The target is a bacterial thioesterase domain-containing protein.

Target sequence: MTLTPKERAARAAQAMWSPDRASQWLGMELAEVDEGAATLRLTVEPHHCNGHGMCHGGITFALADSAFAFACNSRNAATVAQQNNITYVAPAREGDTLTARAQERALNGRSGAYDVQVPTRPVP

Starting nanobody, numbered sequentially along the chain: QLQLVESGGGLVQAGGSMRLSCAASGSILFYRMGWHRQAPGKQRELVAAIFIDQPEYDDSVKGRFTISRDNTKNTVYLQMNSLKVEDTAVYYCARKLLFSRSGTYWGQGTQVTVSS

Predicted starting complex, target first:
Amino acid sequence: MTLTPKERAARAAQAMWSPDRASQWLGMELAEVDEGAATLRLTVEPHHCNGHGMCHGGITFALADSAFAFACNSRNAATVAQQNNITYVAPAREGDTLTARAQERALNGRSGAYDVQVPTRPVP
Amino acid sequence: QLQLVESGGGLVQAGGSMRLSCAASGSILFYRMGWHRQAPGKQRELVAAIFIDQPEYDDSVKGRFTISRDNTKNTVYLQMNSLKVEDTAVYYCARKLLFSRSGTYWGQGTQVTVSS
């Protein structure tokens, strides 16, 4: 074996990212990946915002969903999510960076449970 | 602030060897790291790039140049063998996050001159 588990996860992420036009179009960034884990970021732009100037909840959900998908894919094997828990911390505004961290909590055969947290980090 | 610091350039005779280094101030693991070169009056062109363990090379350097990386030192290397006068150029280190729409970050470049 010439690749570490983290390197193998990164190769699997490359294969998933390449055709993922939605994540790329929305401006997501995959910042970290490891076995059973992925971290994606999105800096809020005007077109992500609702009429009140806050990041649309659908955009936040898309980010969380992508983080889950990359975490699930990171083992380079078919894994079906049995449960997906998503926790939102605070609303985000233009210029804020959303970080979605997905991490496997349990894996039973092809089924896994994942936690996804999307805390905000406001721009100073 | 991200920094890419190239070193190892200089003057070398045709047929000789030279190793370029590019030290990054942060992790390179999830980045496509590469070397580009620009000869006087020409456009900057890709020489070699690497993501994790997958290198790619311009046809003009295949078999002569080897790109490698050391993730623990956040450094990318270009080993250049069997150098030719046409390899003379400024060589630039490049870093691109493959998982983002952000552009390529460039080093300041290092001169490689191959004399006959």

All structures and binding outcomes here come from computation, not experiment.

## Trial 1: positions 30 and 99

Phe30→His in the binder's CDR1 and Phe99→Leu in CDR3 together rank far worse than the start. Phe30 lies against target Lys6, Ala10, Glu32 and Val33, and Phe99 against target Ala13, Gln14, Trp17 and Leu30. Both substitutions reduce hydrophobic surface, but the variant has no reliable pose to show which matters.

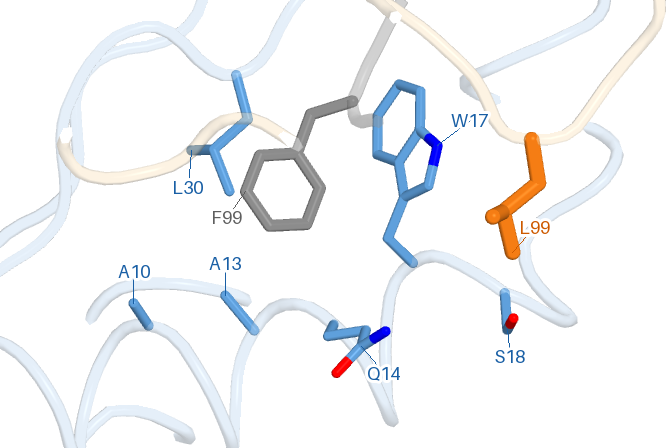
Phe99→Leu overlaid on the starting pose, with the old side chain gray, the new one orange and target residues, including Trp17 and Leu30, blue. Each close-up shows one of several predicted models, with close polar atoms joined by dashes; a bond that most other predictions lack is treated as absent in the text.

## Trial 2: positions 99, 100 and 101

Predicted affinity is far lower with Phe99→Ser, Ser100→Asp and Arg101→Lys. In the start, Ser100 touches target Glu29 and Arg101 forms a salt bridge with target Glu45. Losing the ring at 99 or placing an acid beside Glu29 could each be costly.

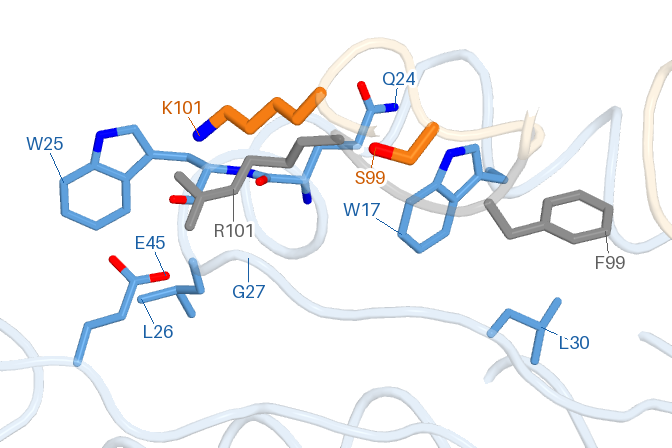
Phe99→Ser and Arg101→Lys overlaid on the starting pose, with target Trp17, Gly27 and Glu45.

## Trial 3: positions 52, 99 and 101

The calculation strongly disfavors Ile52→Tyr, Phe99→Trp and Arg101→Ser. Ile52, in CDR2, rests on a target helix at Glu7, Ala10 and Arg11. The larger side chains may crowd the interface, and serine cannot replace arginine's charge.

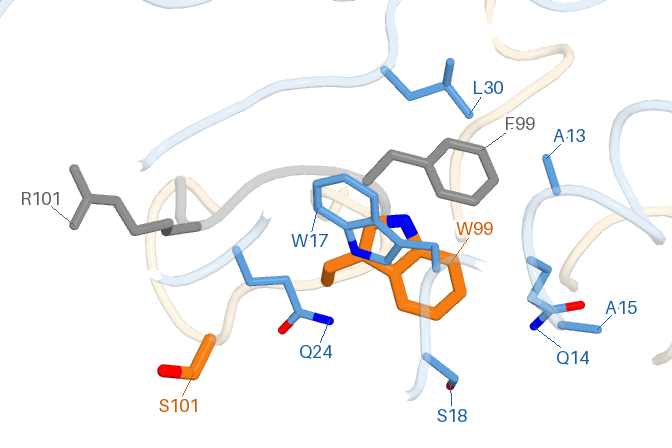
Phe99→Trp and Arg101→Ser overlaid on the starting pose, with target Gln14, Trp17 and Gln24.

## Trial 4: position 99

Phe99→Tyr ranks far worse. Phe99 combines side-chain packing with a backbone-to-backbone hydrogen bond to target Leu30. Tyrosine adds only a hydroxyl, which suggests that this largely nonpolar site lacks room or a polar partner for it.

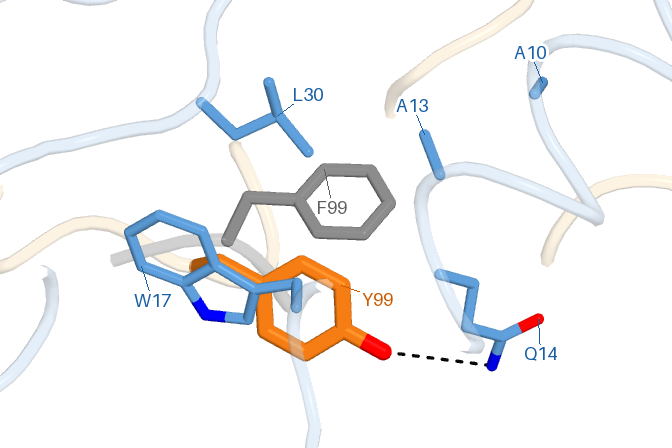
Phe99→Tyr among target Ala13, Gln14, Trp17 and Leu30.

## Trial 5: position 53

Asp53→Glu in CDR2 is far inferior by the score. Asp53 touches target Leu3 and forms a salt bridge with target Arg11, whereas the variant cannot be placed confidently. The charge is unchanged, so the extra length is the likely problem.

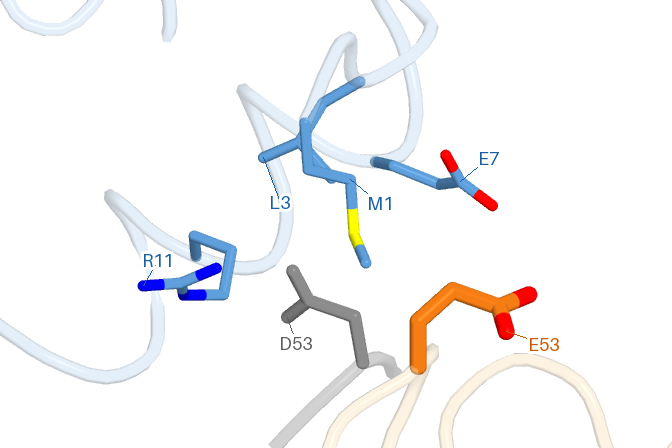
Asp53→Glu near target Leu3, Glu7 and Arg11.

## Trial 6: position 53

With Asp53→Met, predicted affinity is far lower. Methionine could in principle pack against target Leu3, but it is longer than aspartate and offers target Arg11 no charge. Either difference may contribute.

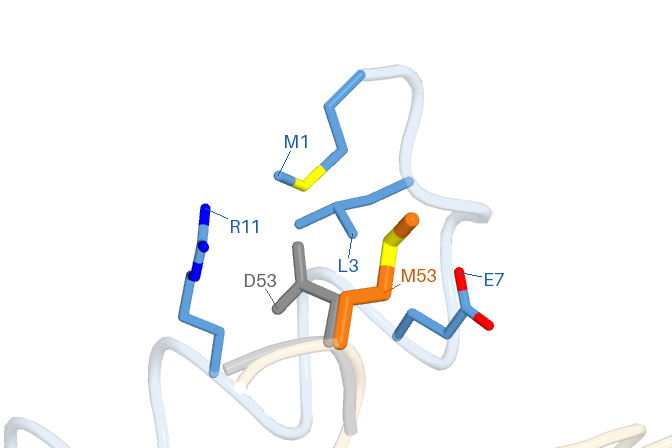
Asp53→Met near target Leu3 and Arg11.

## Trial 7: positions 52 and 98

Ile52→Val with Leu98→Val ranks better, and this variant becomes the current lead. Val52 still meets target Glu7 and Arg11 but leaves Ala10, which binder Phe51 now contacts. Val98 gives up packing with target Gln14 while keeping the backbone hydrogen bond to Trp17.

Nearby, binder Ser100 gains a hydrogen bond to target Glu29, and Arg101 one to the backbone of target Gln24. Smaller side chains may let the loops settle more comfortably, though neither substitution can be credited alone.

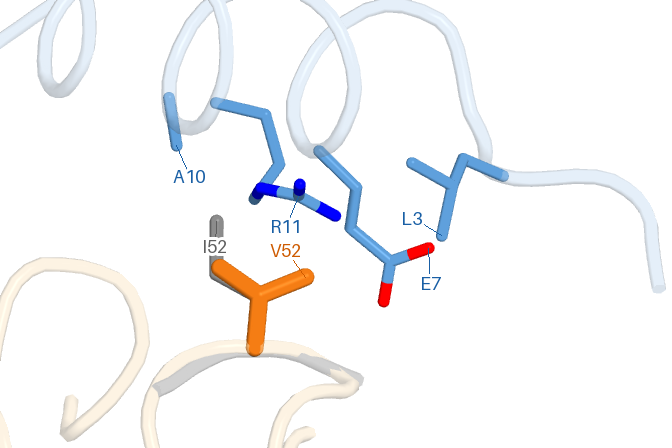
Ile52→Val beside target Glu7, Ala10 and Arg11.

## Trial 8: positions 99 and 101

Phe99→His and Arg101→Tyr are together far inferior to the current lead by the score. Histidine brings a smaller, polar ring to the site beside target Trp17, and tyrosine may not reproduce Arg101's hydrogen bond to the target Gln24 backbone.

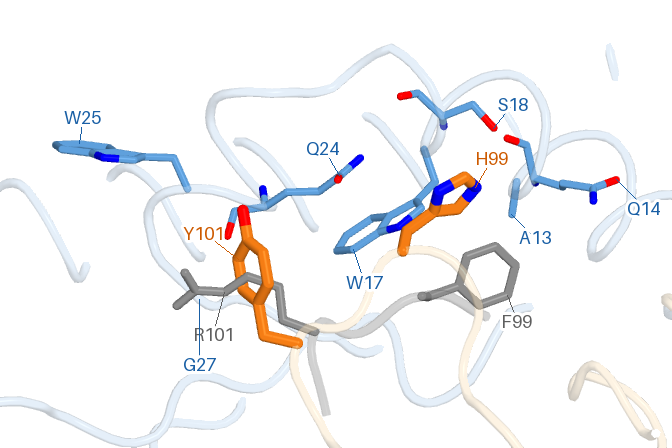
Phe99→His and Arg101→Tyr overlaid on the lead's pose, with target Trp17, Gln24 and Trp25.

## Trial 9: positions 29, 97 and 101

The combination of Leu29→Tyr, Leu97→Lys and Arg101→His is strongly disfavored by the calculation. In the lead, Leu29 contacts target Lys6 and Leu97 contacts target Glu29. Lysine could complement that glutamate, but any benefit may be outweighed by bulk at 29 or shorter reach at 101. The pose is too uncertain to tell.

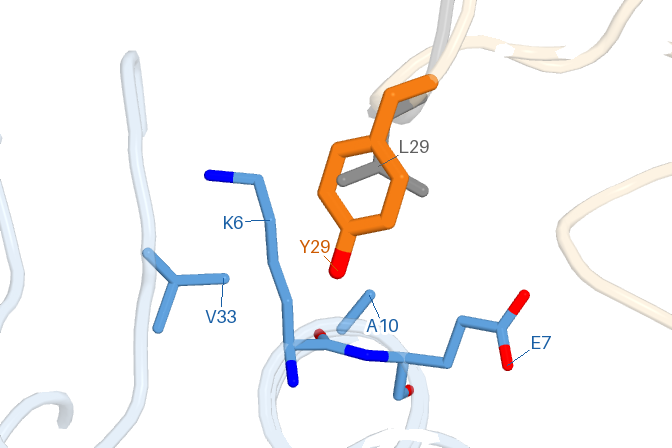
Leu29→Tyr near target Lys6, Glu7 and Ala10.

## Trial 10: position 97

Leu97→His gives higher predicted affinity and is carried forward. Where leucine packs against target Glu29, histidine only grazes target Glu29 and Leu30. Binder Leu29 gains contact with target Ala10, while Ser100 loses its hydrogen bond to Glu29. A polar ring may suit this acidic neighborhood, but the contacts do not clearly explain the gain.

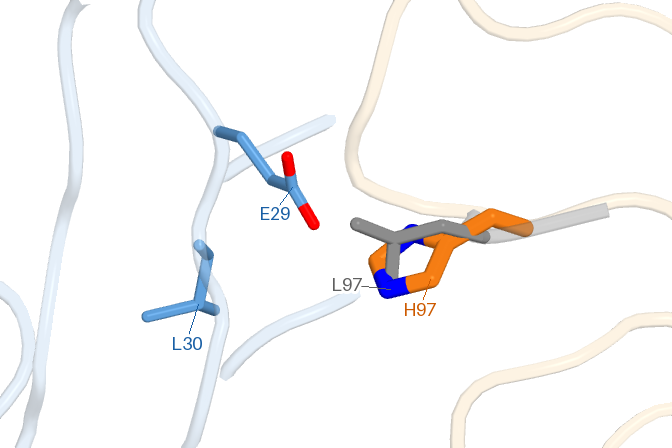
Leu97→His beside target Glu29 and Leu30.

## Trial 11: positions 52 and 99

Val52→Trp with Phe99→Val ranks far worse than the current lead. Tryptophan may be too large for valine's place against target Glu7 and Arg11, while valine at 99 probably underfills the space between target Trp17 and Leu30.

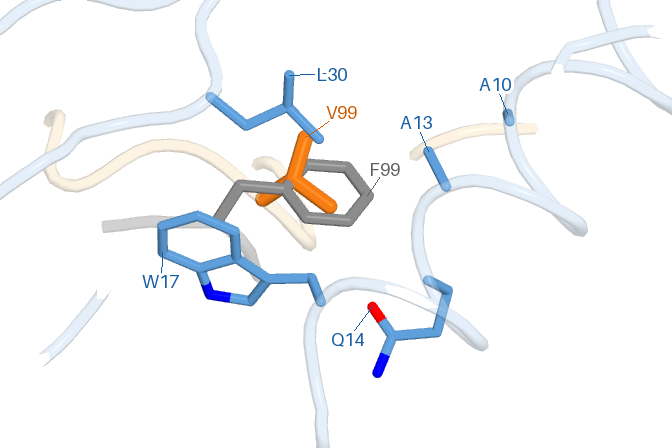
Phe99→Val among target Ala13, Trp17 and Leu30.

## Trial 12: positions 99 and 100

For Phe99→Pro with Ser100→His, predicted affinity is far lower. Proline lacks both the aromatic ring and a backbone NH, so it may disrupt packing and the backbone pairing with target Leu30. The effect of histidine beside target Glu29 cannot be separated out.

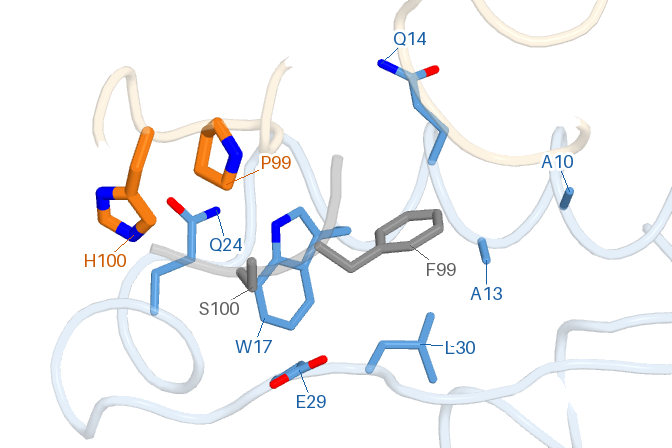
Phe99→Pro and Ser100→His overlaid on the lead's pose, with target Trp17, Glu29 and Leu30.

## Trial 13: positions 30, 54 and 102

Phe30→Leu, Gln54→Asp and Ser102→Arg are favored by the calculation, and all three enter the current lead. Phe30's contacts with target Ala10, Glu32 and Val33 give way to leucine packing along the target strand at Leu30, Ala31 and Glu32. Asp54 only brushes target Arg11, against which glutamine packs. Arg102 forms a salt bridge with target Glu29, where serine has no steady contact.

Binder His97 also gains packing with Glu29 and a hydrogen bond to the target Leu30 backbone, and Phe51 gains contact with target Arg11. Closer engagement of the strand plausibly helps, but the credit belongs to the set.

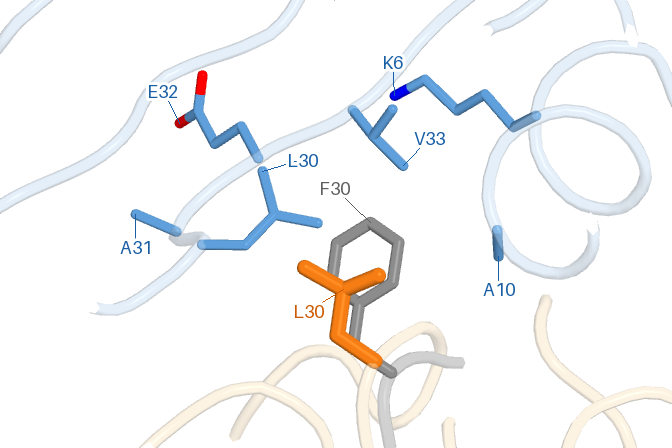
Binder Phe30→Leu beside target Leu30, Ala31, Glu32 and Val33.

## Trial 14: positions 99 and 100

Phe99→Ile plus Ser100→Trp is far inferior by the score. Branched isoleucine is hydrophobic but may not match a flat ring against target Trp17. Tryptophan could also crowd target Glu29, which binder His97, Ser100 and Arg102 all contact in the lead.

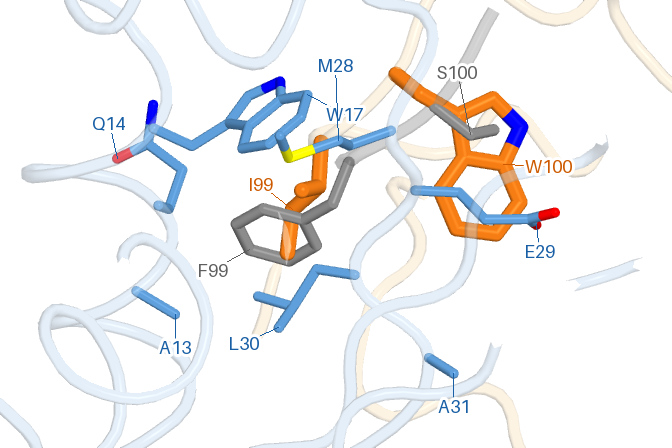
Phe99→Ile and Ser100→Trp with target Trp17, Glu29 and Leu30.

## Trial 15: position 52

Val52→Tyr ranks far worse and leaves no dependable pose. Valine sits against target Glu7 and Arg11, and the helix there appears to leave too little room for an aromatic ring. That reading also fits trials 3 and 11.

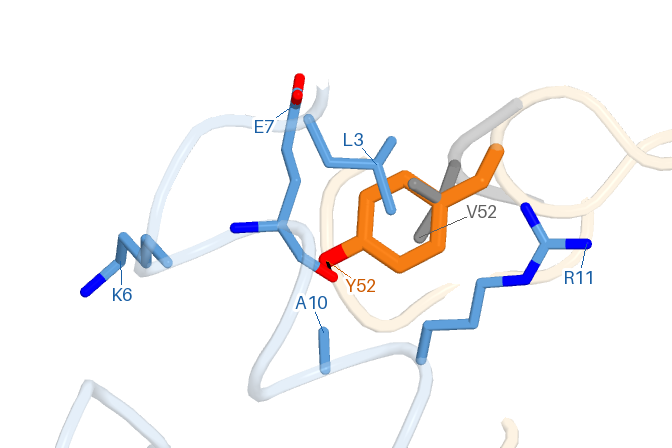
Val52→Tyr beside target Glu7, Ala10 and Arg11.

## Trial 16: positions 29, 51 and 53

Together, Leu29→Gly, Phe51→Thr and Asp53→Tyr are strongly disfavored by the calculation. In the lead, Leu29 covers target Lys6, Glu7 and Ala10, and Phe51 covers target Ala10, Arg11 and Gln14. Shrinking both probably strips packing from the helix, while tyrosine replaces Arg11's salt-bridge partner with a bulky neutral ring.

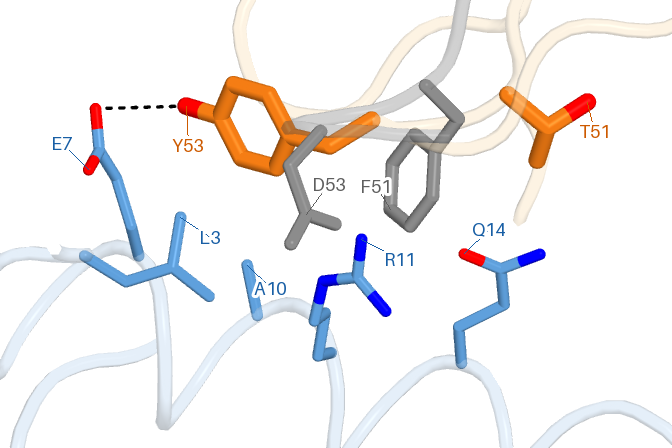
Asp53→Tyr and Phe51→Thr with target Leu3, Arg11 and Gln14.

## Trial 17: positions 29, 53 and 54

With Leu29→Val, Asp53→Ala and Asp54→Glu, predicted affinity is lower, so the current lead stands. Val29 reaches only target Lys6, Ala53 loses the Arg11 salt bridge and scarcely meets target Leu3, and Glu54 makes no lasting contact. Binder Leu30 trades target Leu30 and Ala31 for Ala10, Val52 gains target Leu3, and Phe51 loses Arg11.

The drop is milder than with glutamate or methionine at 53, suggesting that excess size there costs more than lost charge, though the accompanying substitutions blur the comparison.

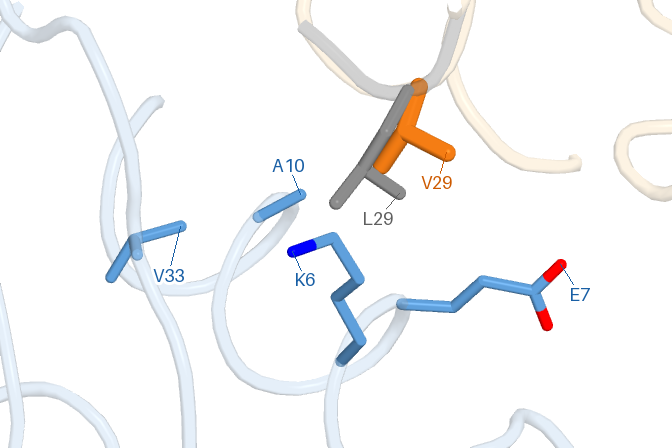
Leu29→Val near target Lys6, Glu7 and Ala10.

## What the predictions favor

The best design comes from trial 13 and ranks far better than the start, with a confidently predicted interface. It carries Phe30→Leu, Ile52→Val, Gln54→Asp, Leu97→His, Leu98→Val and Ser102→Arg.

Its sequence: QLQLVESGGGLVQAGGSMRLSCAASGSILLYRMGWHRQAPGKQRELVAAIFVDDPEYDDSVKGRFTISRDNTKNTVYLQMNSLKVEDTAVYYCARKHVFSRRGTYWGQGTQVTVSS

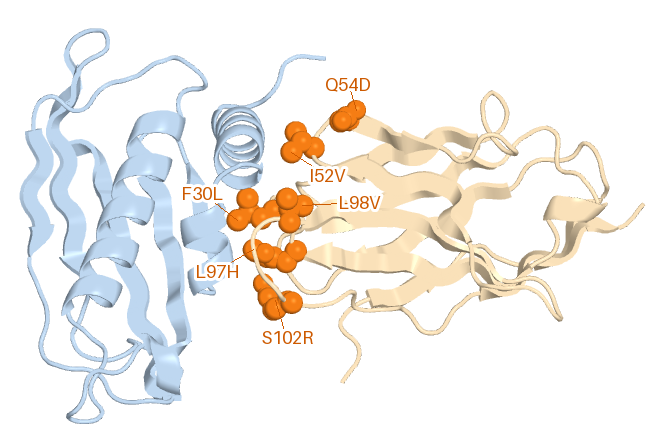
The whole complex, with the target pale blue, the binder pale orange and side chains that differ from the start as orange spheres.

The predictions favor phenylalanine at binder position 99, packed among target Ala13, Gln14, Trp17 and Leu30. Along the target helix, they favor a compact aliphatic residue at 52 and a short acid, Asp53, paired with Arg11. Hydrophobic binder Leu29 and Phe51 cover the same helix, though neither is varied alone, and framework Asn71 hydrogen-bonds to target Glu7.

Toward the target's acidic strand and neighboring residues, the favored design uses leucine at 30 and polar or basic CDR3 side chains. His97 bonds to the target Leu30 backbone, Arg102 pairs with target Glu29, and Arg101 reaches target Glu45 and the Trp25 backbone. Of these, only His97 is supported by a single substitution.

The predictions disfavor aromatic bulk at 52, longer side chains at 53, and every tested variant that replaces Phe99, even with tyrosine.